# Substitutions in a minibinder against a TetR-family regulator

The starting design is a 68-residue helical minibinder that lays its first helix against a TetR-family transcriptional regulator from Nocardiaceae.

Target: MARTTFSTDDLLDAAREVILERGPRAATITAIAARAGAPTGSIYHRFASVDELLVRVWLRAVQRTQQVRPDGSDAAGDPVEMAVRLALAFYDHCVETPQDTLLLDRLRREDVLHLDLDPALRAEVQATDRDTAALMAALTRNVFGRAGRRESDLVVLAVIDLPHSFVQRYLQSGKKPPRSRREKLPDAVRAVLTDPNVPAQGPGESQLPVPNSIPST

Starting binder: SIKEAYFLEILLVLAIQSLKNEIKKLKEEGDEENEEEIKRLEKELKKAKAILKAIERFIDEYERKNNS

Co-folded model of the target and the binder:
């Protein structure tokens, strides 16, 4: 049965599939319409350009990540355990939404910001930075009693970079990580946040994806 | 205490993000039945932001006293 209506999410899902199969340059209106089973004209009615469509699928993935919450409240008195719970929640999100996780590896914030965005859309992209920064700053103050750059870098390493690193290779192969890998994440997070010898910056780790950035200052 | 302020800051940041996302979802549905719920959530969002600002002022004052 031919579909006569389709949602914005259907079109964004089609764009994500094209990007993951053939790369971002293959994400043309024609390719996306063919994947969605939609007329090309209907895409033009919803999106001003392919660039807008690419930014919208990126924003959707980032904003879904920013809805991640720690389980329970029994960590209320222990700042490091709060960070462990957030890291596990982000790990689980990545495993449960592998297409978005892989999309954000292939389509980076800097790629999105190089597009010719209208001011309102550019502001939406920039707002995702502020939301992540607010949470990271709050976590950093909770764990360390201050929000210095070194301390913030350690929290990002522990809560963002480590969970992503723990899953990335498996997701790229179309697999789930083994349960034993999830079981080791808490101790890795604790080590980063409590070991004074752990470097605040590892080579290239801050360039890994979701969420994409930490505000400077 | 300062520890309670740090903890409340995390909770309010998360609550504000949840409220923003719910409002956005309801607006995207475009259903006029949602208008009253959107107004209610926008009122809660405004309150949460005001409380967060007060907490951040307290934290900033504490850190200014204890960081110099």

The binder's Tyr6, Phe7, Ile10, Val13 and Leu14 form a largely nonpolar strip that meets target residues including Met82, Leu135 and Ala138. Salt bridges join binder Glu9 to target Arg141 and binder Lys20 to target Asp131.

All structures and binding changes here are computed, and none has been checked by measurement. Each variant is compared with the parent sequence, the best design up to that point.

## Tyr6 to Leu, Phe7 to Val, Glu9 to Gln, Lys20 to Arg

Tyr6 lies against target Arg141, Asn142 and Gly145, Phe7 meets target Ala76 and Met82, and Glu9 and Lys20 make the salt bridges. What happens when all four change?

Prediction: The variant scores below the parent sequence and cannot be placed reliably on the target. Losing the aromatic rings may cost packing, but no substitution can be singled out.

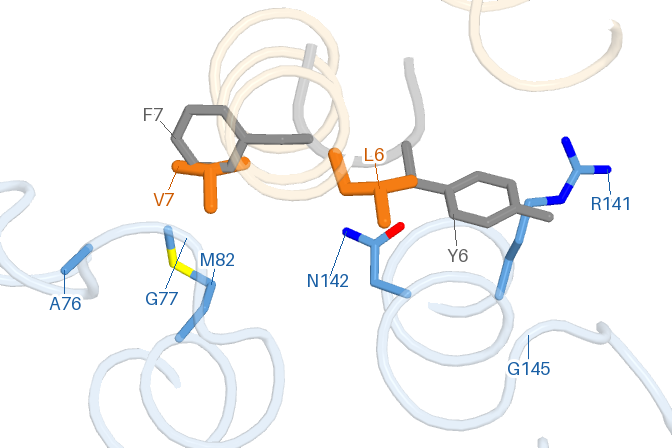
Tyr6 to Leu and Phe7 to Val near target Met82, Arg141 and Asn142, with old side chains gray, new ones orange and target residues blue. Here and below, any dashes link polar atoms that lie close in one sampled model; the text counts only contacts that most of the models share.

## Ile59 to Phe

Ile59, on the binder's second helix, only grazes target Arg141. How does a ring fare here?

Prediction: The effect is negative, and the binding position becomes uncertain. So faint an original contact does not explain the loss.

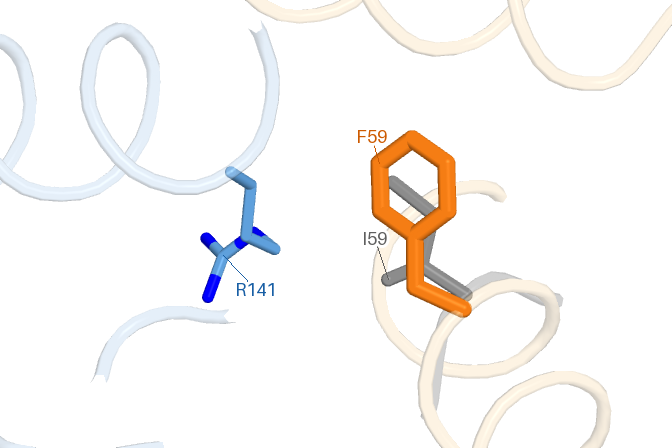
Ile59 to Phe beside target Arg141.

## Glu9 to Phe, Asn21 to Tyr, Lys24 to Asn, Glu63 to Gln

Besides its salt bridge, Glu9 touches target Ala138. Asn21 meets target Gln67, Lys24 hydrogen-bonds to target Gln63, and the binder's Glu63 brushes target Arg141, Gly145 and Arg146. What does this combination do?

Prediction: Binding is essentially unchanged, and the parent sequence stays. Phe9 keeps Ala138 without the salt bridge, Asn24 makes no lasting contact, and Tyr6 loses Gly145. Tyr21 reaches target Gln63 and Gln67, while binder Gln63 bonds to the target's Gly145 backbone. Gains and losses may cancel.

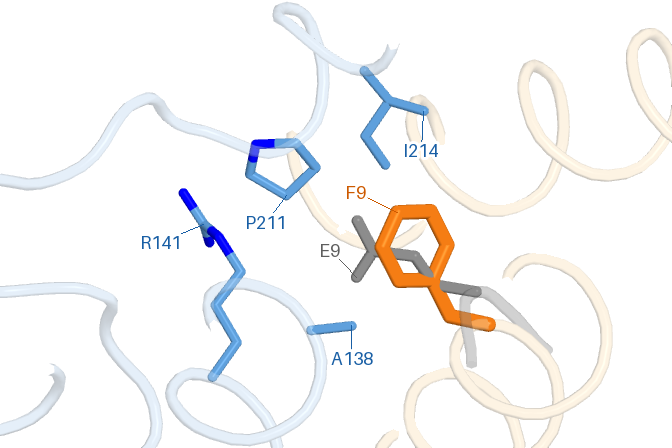
Glu9 to Phe near target Ala138 and Arg141.

## Phe7 to Ile, Ile10 to His, Val13 to Asn, Leu14 to Val

Phe7 meets target Met82, Ile10 target Ala138, Leu139 and Asn142, Val13 target Ala134 and Leu135, and Leu14 target Arg69 and Leu135. How does reworking this strip affect binding?

Prediction: The substitutions are expected to hurt, and no dependable complex emerges. Polar His and Asn probably suit this greasy surface poorly, though neither is tested alone.

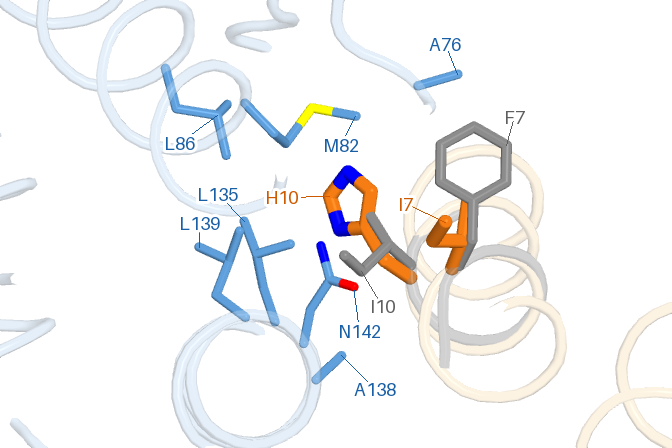
Ile10 to His and Phe7 to Ile, overlaid on the parent's pose near target Met82, Leu135 and Leu139.

## Phe7 to Pro, Glu9 to Lys, Leu14 to Phe, Ser18 to Asn

Phe7 and Leu14 belong to the nonpolar strip, Glu9 pairs with target Arg141, and Ser18 hydrogen-bonds to target Arg69. What follows from replacing them together?

Prediction: The set is predicted to impair binding, with the arrangement left in doubt. Proline could distort the helix and lysine could repel Arg141, but their effects are mixed with the others.

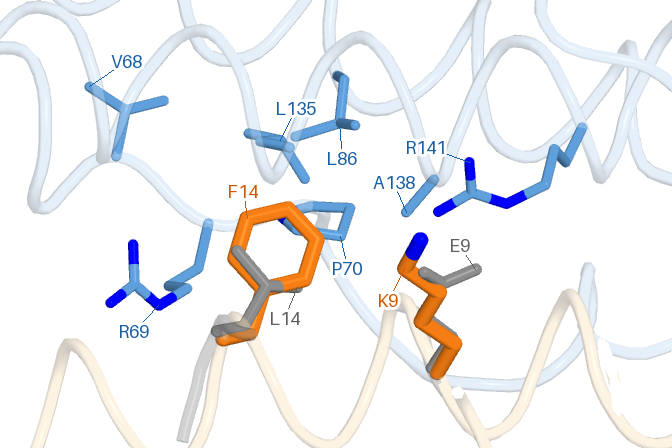
Leu14 to Phe and Glu9 to Lys, overlaid on the parent's pose near target Arg69, Leu135 and Arg141.

## Glu9 to Lys

Glu9 sits against target Ala138 and pairs with Arg141. What does reversing its charge do alone?

Prediction: This variant scores below the parent sequence and finds no convincing fit. Repulsion from Arg141 is a likelier cause than the missing salt bridge alone, since the variant carrying neutral Phe9 holds level.

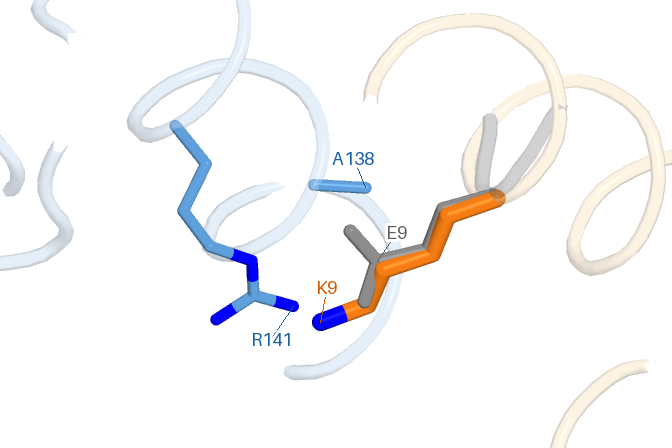
Glu9 to Lys, overlaid on the parent's pose beside target Ala138 and Arg141.

## Tyr6 to Asp, Glu9 to Thr, Leu14 to His, Lys20 to Ser

Tyr6 hydrogen-bonds to the target's Gly145 backbone, Leu14 rests against target Arg69 and Leu135, and Glu9 and Lys20 supply the salt bridges. How do these polar replacements compare?

Prediction: Together they are predicted to diminish binding, and the binder's placement is unreliable. Giving up nonpolar surface and both charge pairs at once is a plausible cause.

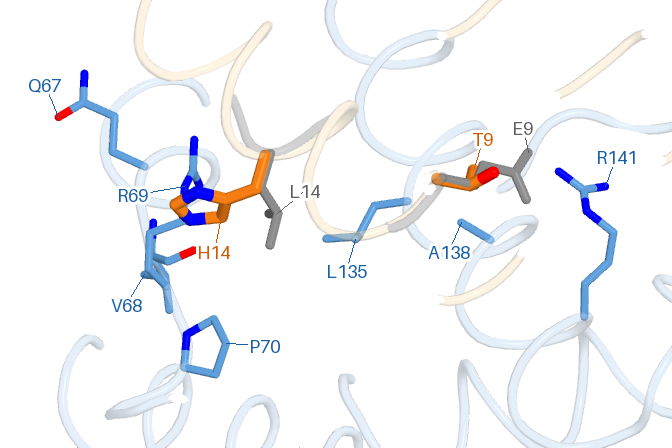
Leu14 to His and Glu9 to Thr, overlaid on the parent's pose near target Arg69, Leu135 and Arg141.

## Val13 to Tyr

Val13 nestles against target Ala134 and Leu135. What does a much larger side chain do?

Prediction: The effect is negative, with no trustworthy bound structure. The target helix probably lies too close to leave room for a ring.

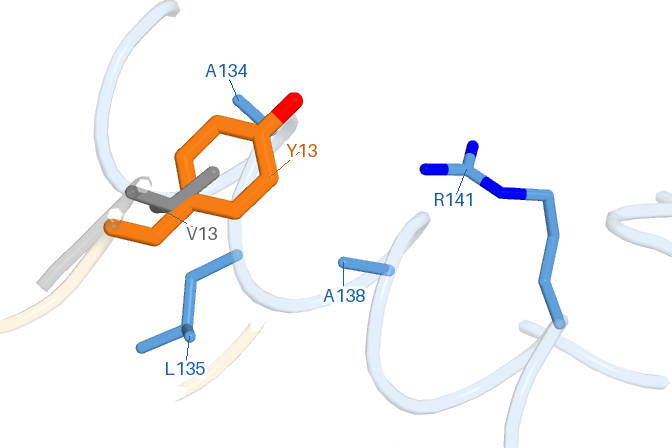
Val13 to Tyr near target Ala134, Leu135 and Ala138.

## Lys24 to Arg

Lys24 hydrogen-bonds to target Gln63. Does it matter which side chain carries the positive charge?

Prediction: Arginine scores far above lysine, and this variant becomes the parent sequence. Arg24 keeps the hydrogen bond and also lies against Gln63. Its broad, flat guanidinium group likely offers a better contact surface than lysine's small tip.

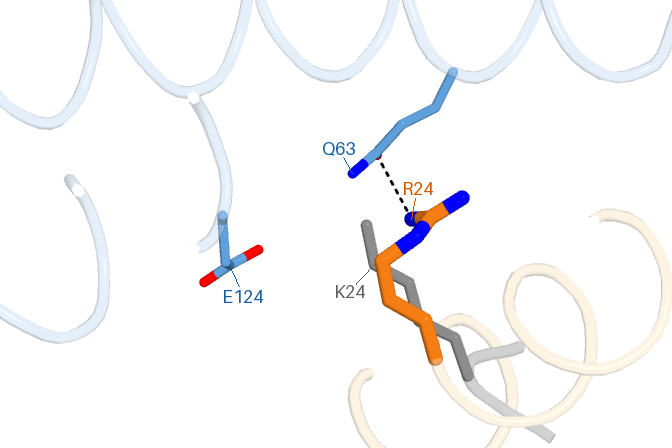
Lys24 to Arg near target Gln63 and Glu124.

## Tyr6 to Trp

Tyr6 contacts target Arg141, Asn142 and Gly145 and hydrogen-bonds to the Gly145 backbone. How does a larger aromatic compare?

Prediction: The effect is strongly negative. Trp6 touches the same residues but lacks the hydrogen bond. That bond also disappears in the variant carrying Phe9 without a net penalty, so the ring's bulk or shape may contribute.

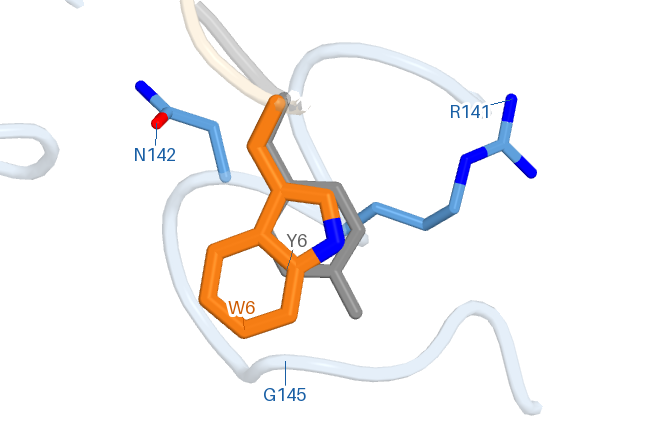
Tyr6 to Trp beside target Arg141, Asn142 and Gly145.

## Ser18 to Leu

Ser18 hydrogen-bonds to target Arg69. What happens with a nonpolar side chain here?

Prediction: Leucine is expected to hurt binding greatly. It rests against Arg69 but cannot make the hydrogen bond, which suggests that the arginine needs a polar partner.

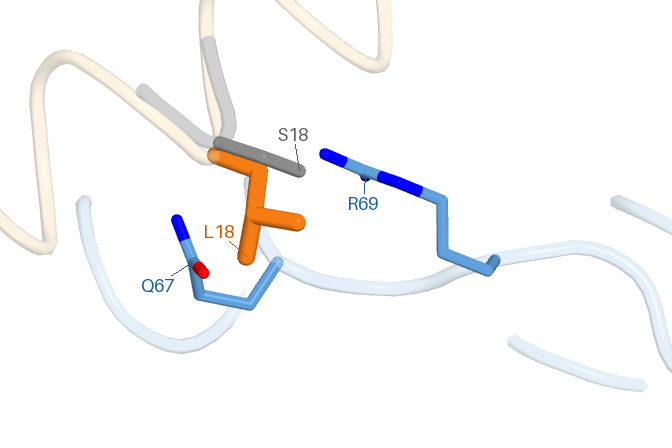
Ser18 to Leu near target Gln67 and Arg69.

## Ile10 to Val, Leu14 to Met, Gln17 to Ile, Glu28 to Lys

Ile10 meets target Ala138, Leu139 and Asn142, and Leu14 meets target Arg69 and Leu135. Gln17 hydrogen-bonds with target Gln67 and Asp131, while Glu28 has no lasting partner. What is their joint effect?

Prediction: The set is predicted to improve binding and is carried forward. Val10 adds target Met82, Met14 adds target Pro70, and Ile17 trades hydrogen bonds for packing against target Gln66 and Asp131. Lys28 skims target Thr8 and Leu12. Asn21 gains a bond to the target's Gln63 backbone as Arg24 loses its bond to that residue. Broader nonpolar contact may explain the gain, but the credit cannot be divided.

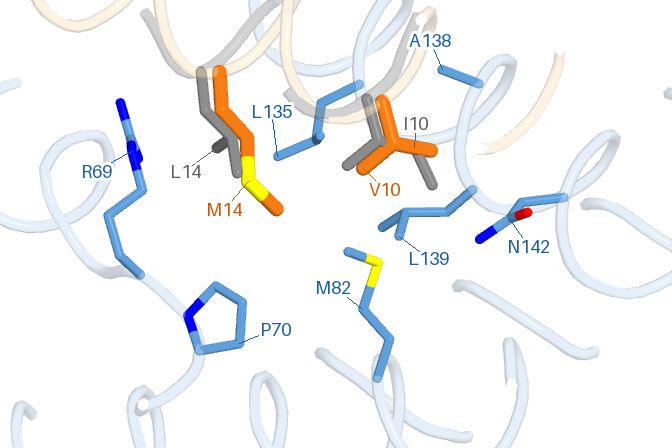
Ile10 to Val and Leu14 to Met near target Pro70, Met82 and Leu135.

## Ser18 to Thr

In the current parent sequence, Ser18 hydrogen-bonds to target Gln67 and Arg69. What does an added methyl group do?

Prediction: The variant scores about level, so serine stays. Thr18 keeps the bond to Arg69, although its bond to Gln67 and Asn21's bond to target Gln63 are gone. Alongside the leucine result, this points to the hydroxyl as the useful feature.

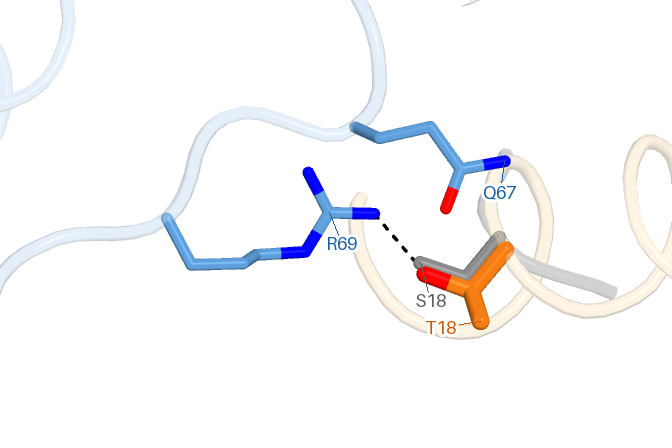
Ser18 to Thr near target Gln67 and Arg69.

## Phe58 to Tyr

Phe58, on the second helix, makes no sustained contact with the target. Does adding a hydroxyl matter?

Prediction: The effect is neutral, and the substitution is not kept. Tyr58 also stays clear of the target. A salt bridge appears between binder Lys28 and target Glu124, without evident benefit.

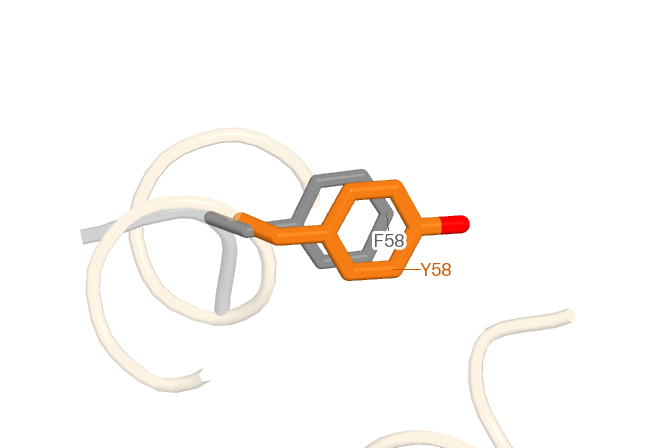
Phe58 to Tyr, with no target residue close enough to draw.

## Asn21 to Gly

Asn21 touches target Gln67 and hydrogen-bonds to the target's Gln63 backbone. What does removing its side chain do?

Prediction: Glycine is predicted to boost binding and enters the parent sequence. Gly21 hardly reaches Gln67, but Ile17 gains a backbone hydrogen bond to that residue and Arg24 regains its bond to Gln63. The neighbors may settle more favorably, although simple crowding is a doubtful explanation because the variant carrying Tyr21 holds level.

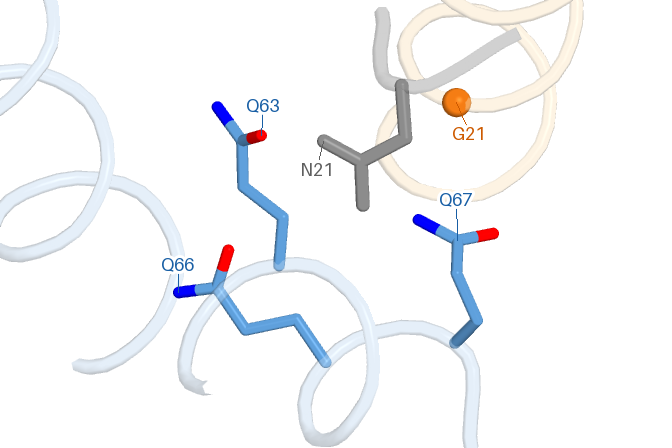
Asn21 to Gly near target Gln63, Gln66 and Gln67.

## Ala15 to Leu

Ala15 lies on the first helix without a regular target partner. What does extra bulk do here?

Prediction: Binding shows no clear change, so alanine stays. Binder Lys20 gains some packing against target Asp131, but Leu15 itself remains out of contact, probably facing away from the interface.

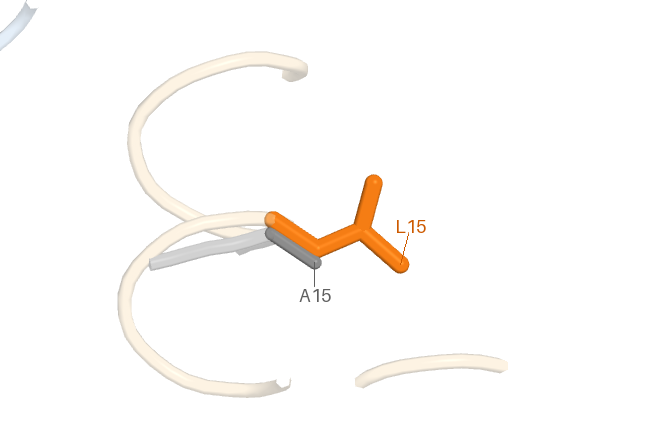
Ala15 to Leu, with no target residue within drawing range.

## The resulting design

The best design carries Ile10 to Val, Leu14 to Met, Gln17 to Ile, Asn21 to Gly, Lys24 to Arg and Glu28 to Lys. It scores far above the start, and its interface is predicted with confidence. In this model, Met14 also reaches target Leu86, and Lys28 pairs with target Asp9.

Final binder: SIKEAYFLEVLLVMAIISLKGEIRKLKKEGDEENEEEIKRLEKELKKAKAILKAIERFIDEYERKNNS

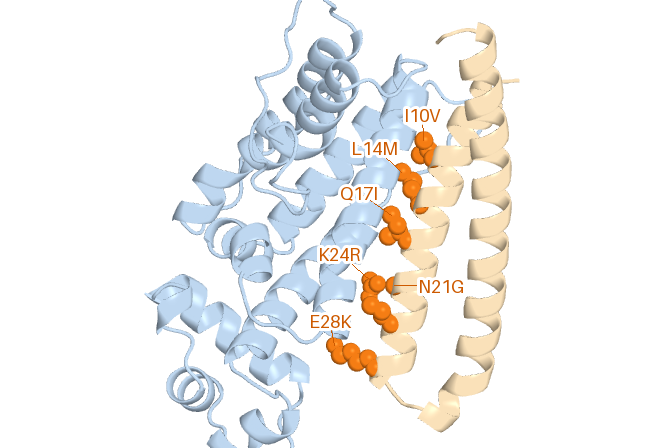
The final complex, with the target pale blue, the binder pale orange and side chains that differ from the start as orange spheres.

## What this target wants from a binder

The predictions favor a first helix with a nonpolar face: Phe7 against target Met82, compact Val13 against target Ala134 and Leu135, and aliphatic side chains at 10, 14 and 17, where Val, Met and Ile are supported only as part of a group.

Around that face, they favor Tyr6 by target Gly145, a small hydroxyl side chain at 18 for target Arg69, glycine at 21 and especially arginine at 24 for target Gln63. Glu9 and Lys20 complement target Arg141 and Asp131, though neither salt bridge is shown to be essential.

They argue against a positive charge at 9, tryptophan at 6, tyrosine at 13, leucine at 18, phenylalanine at 59 and, less certainly, polar residues within the nonpolar face.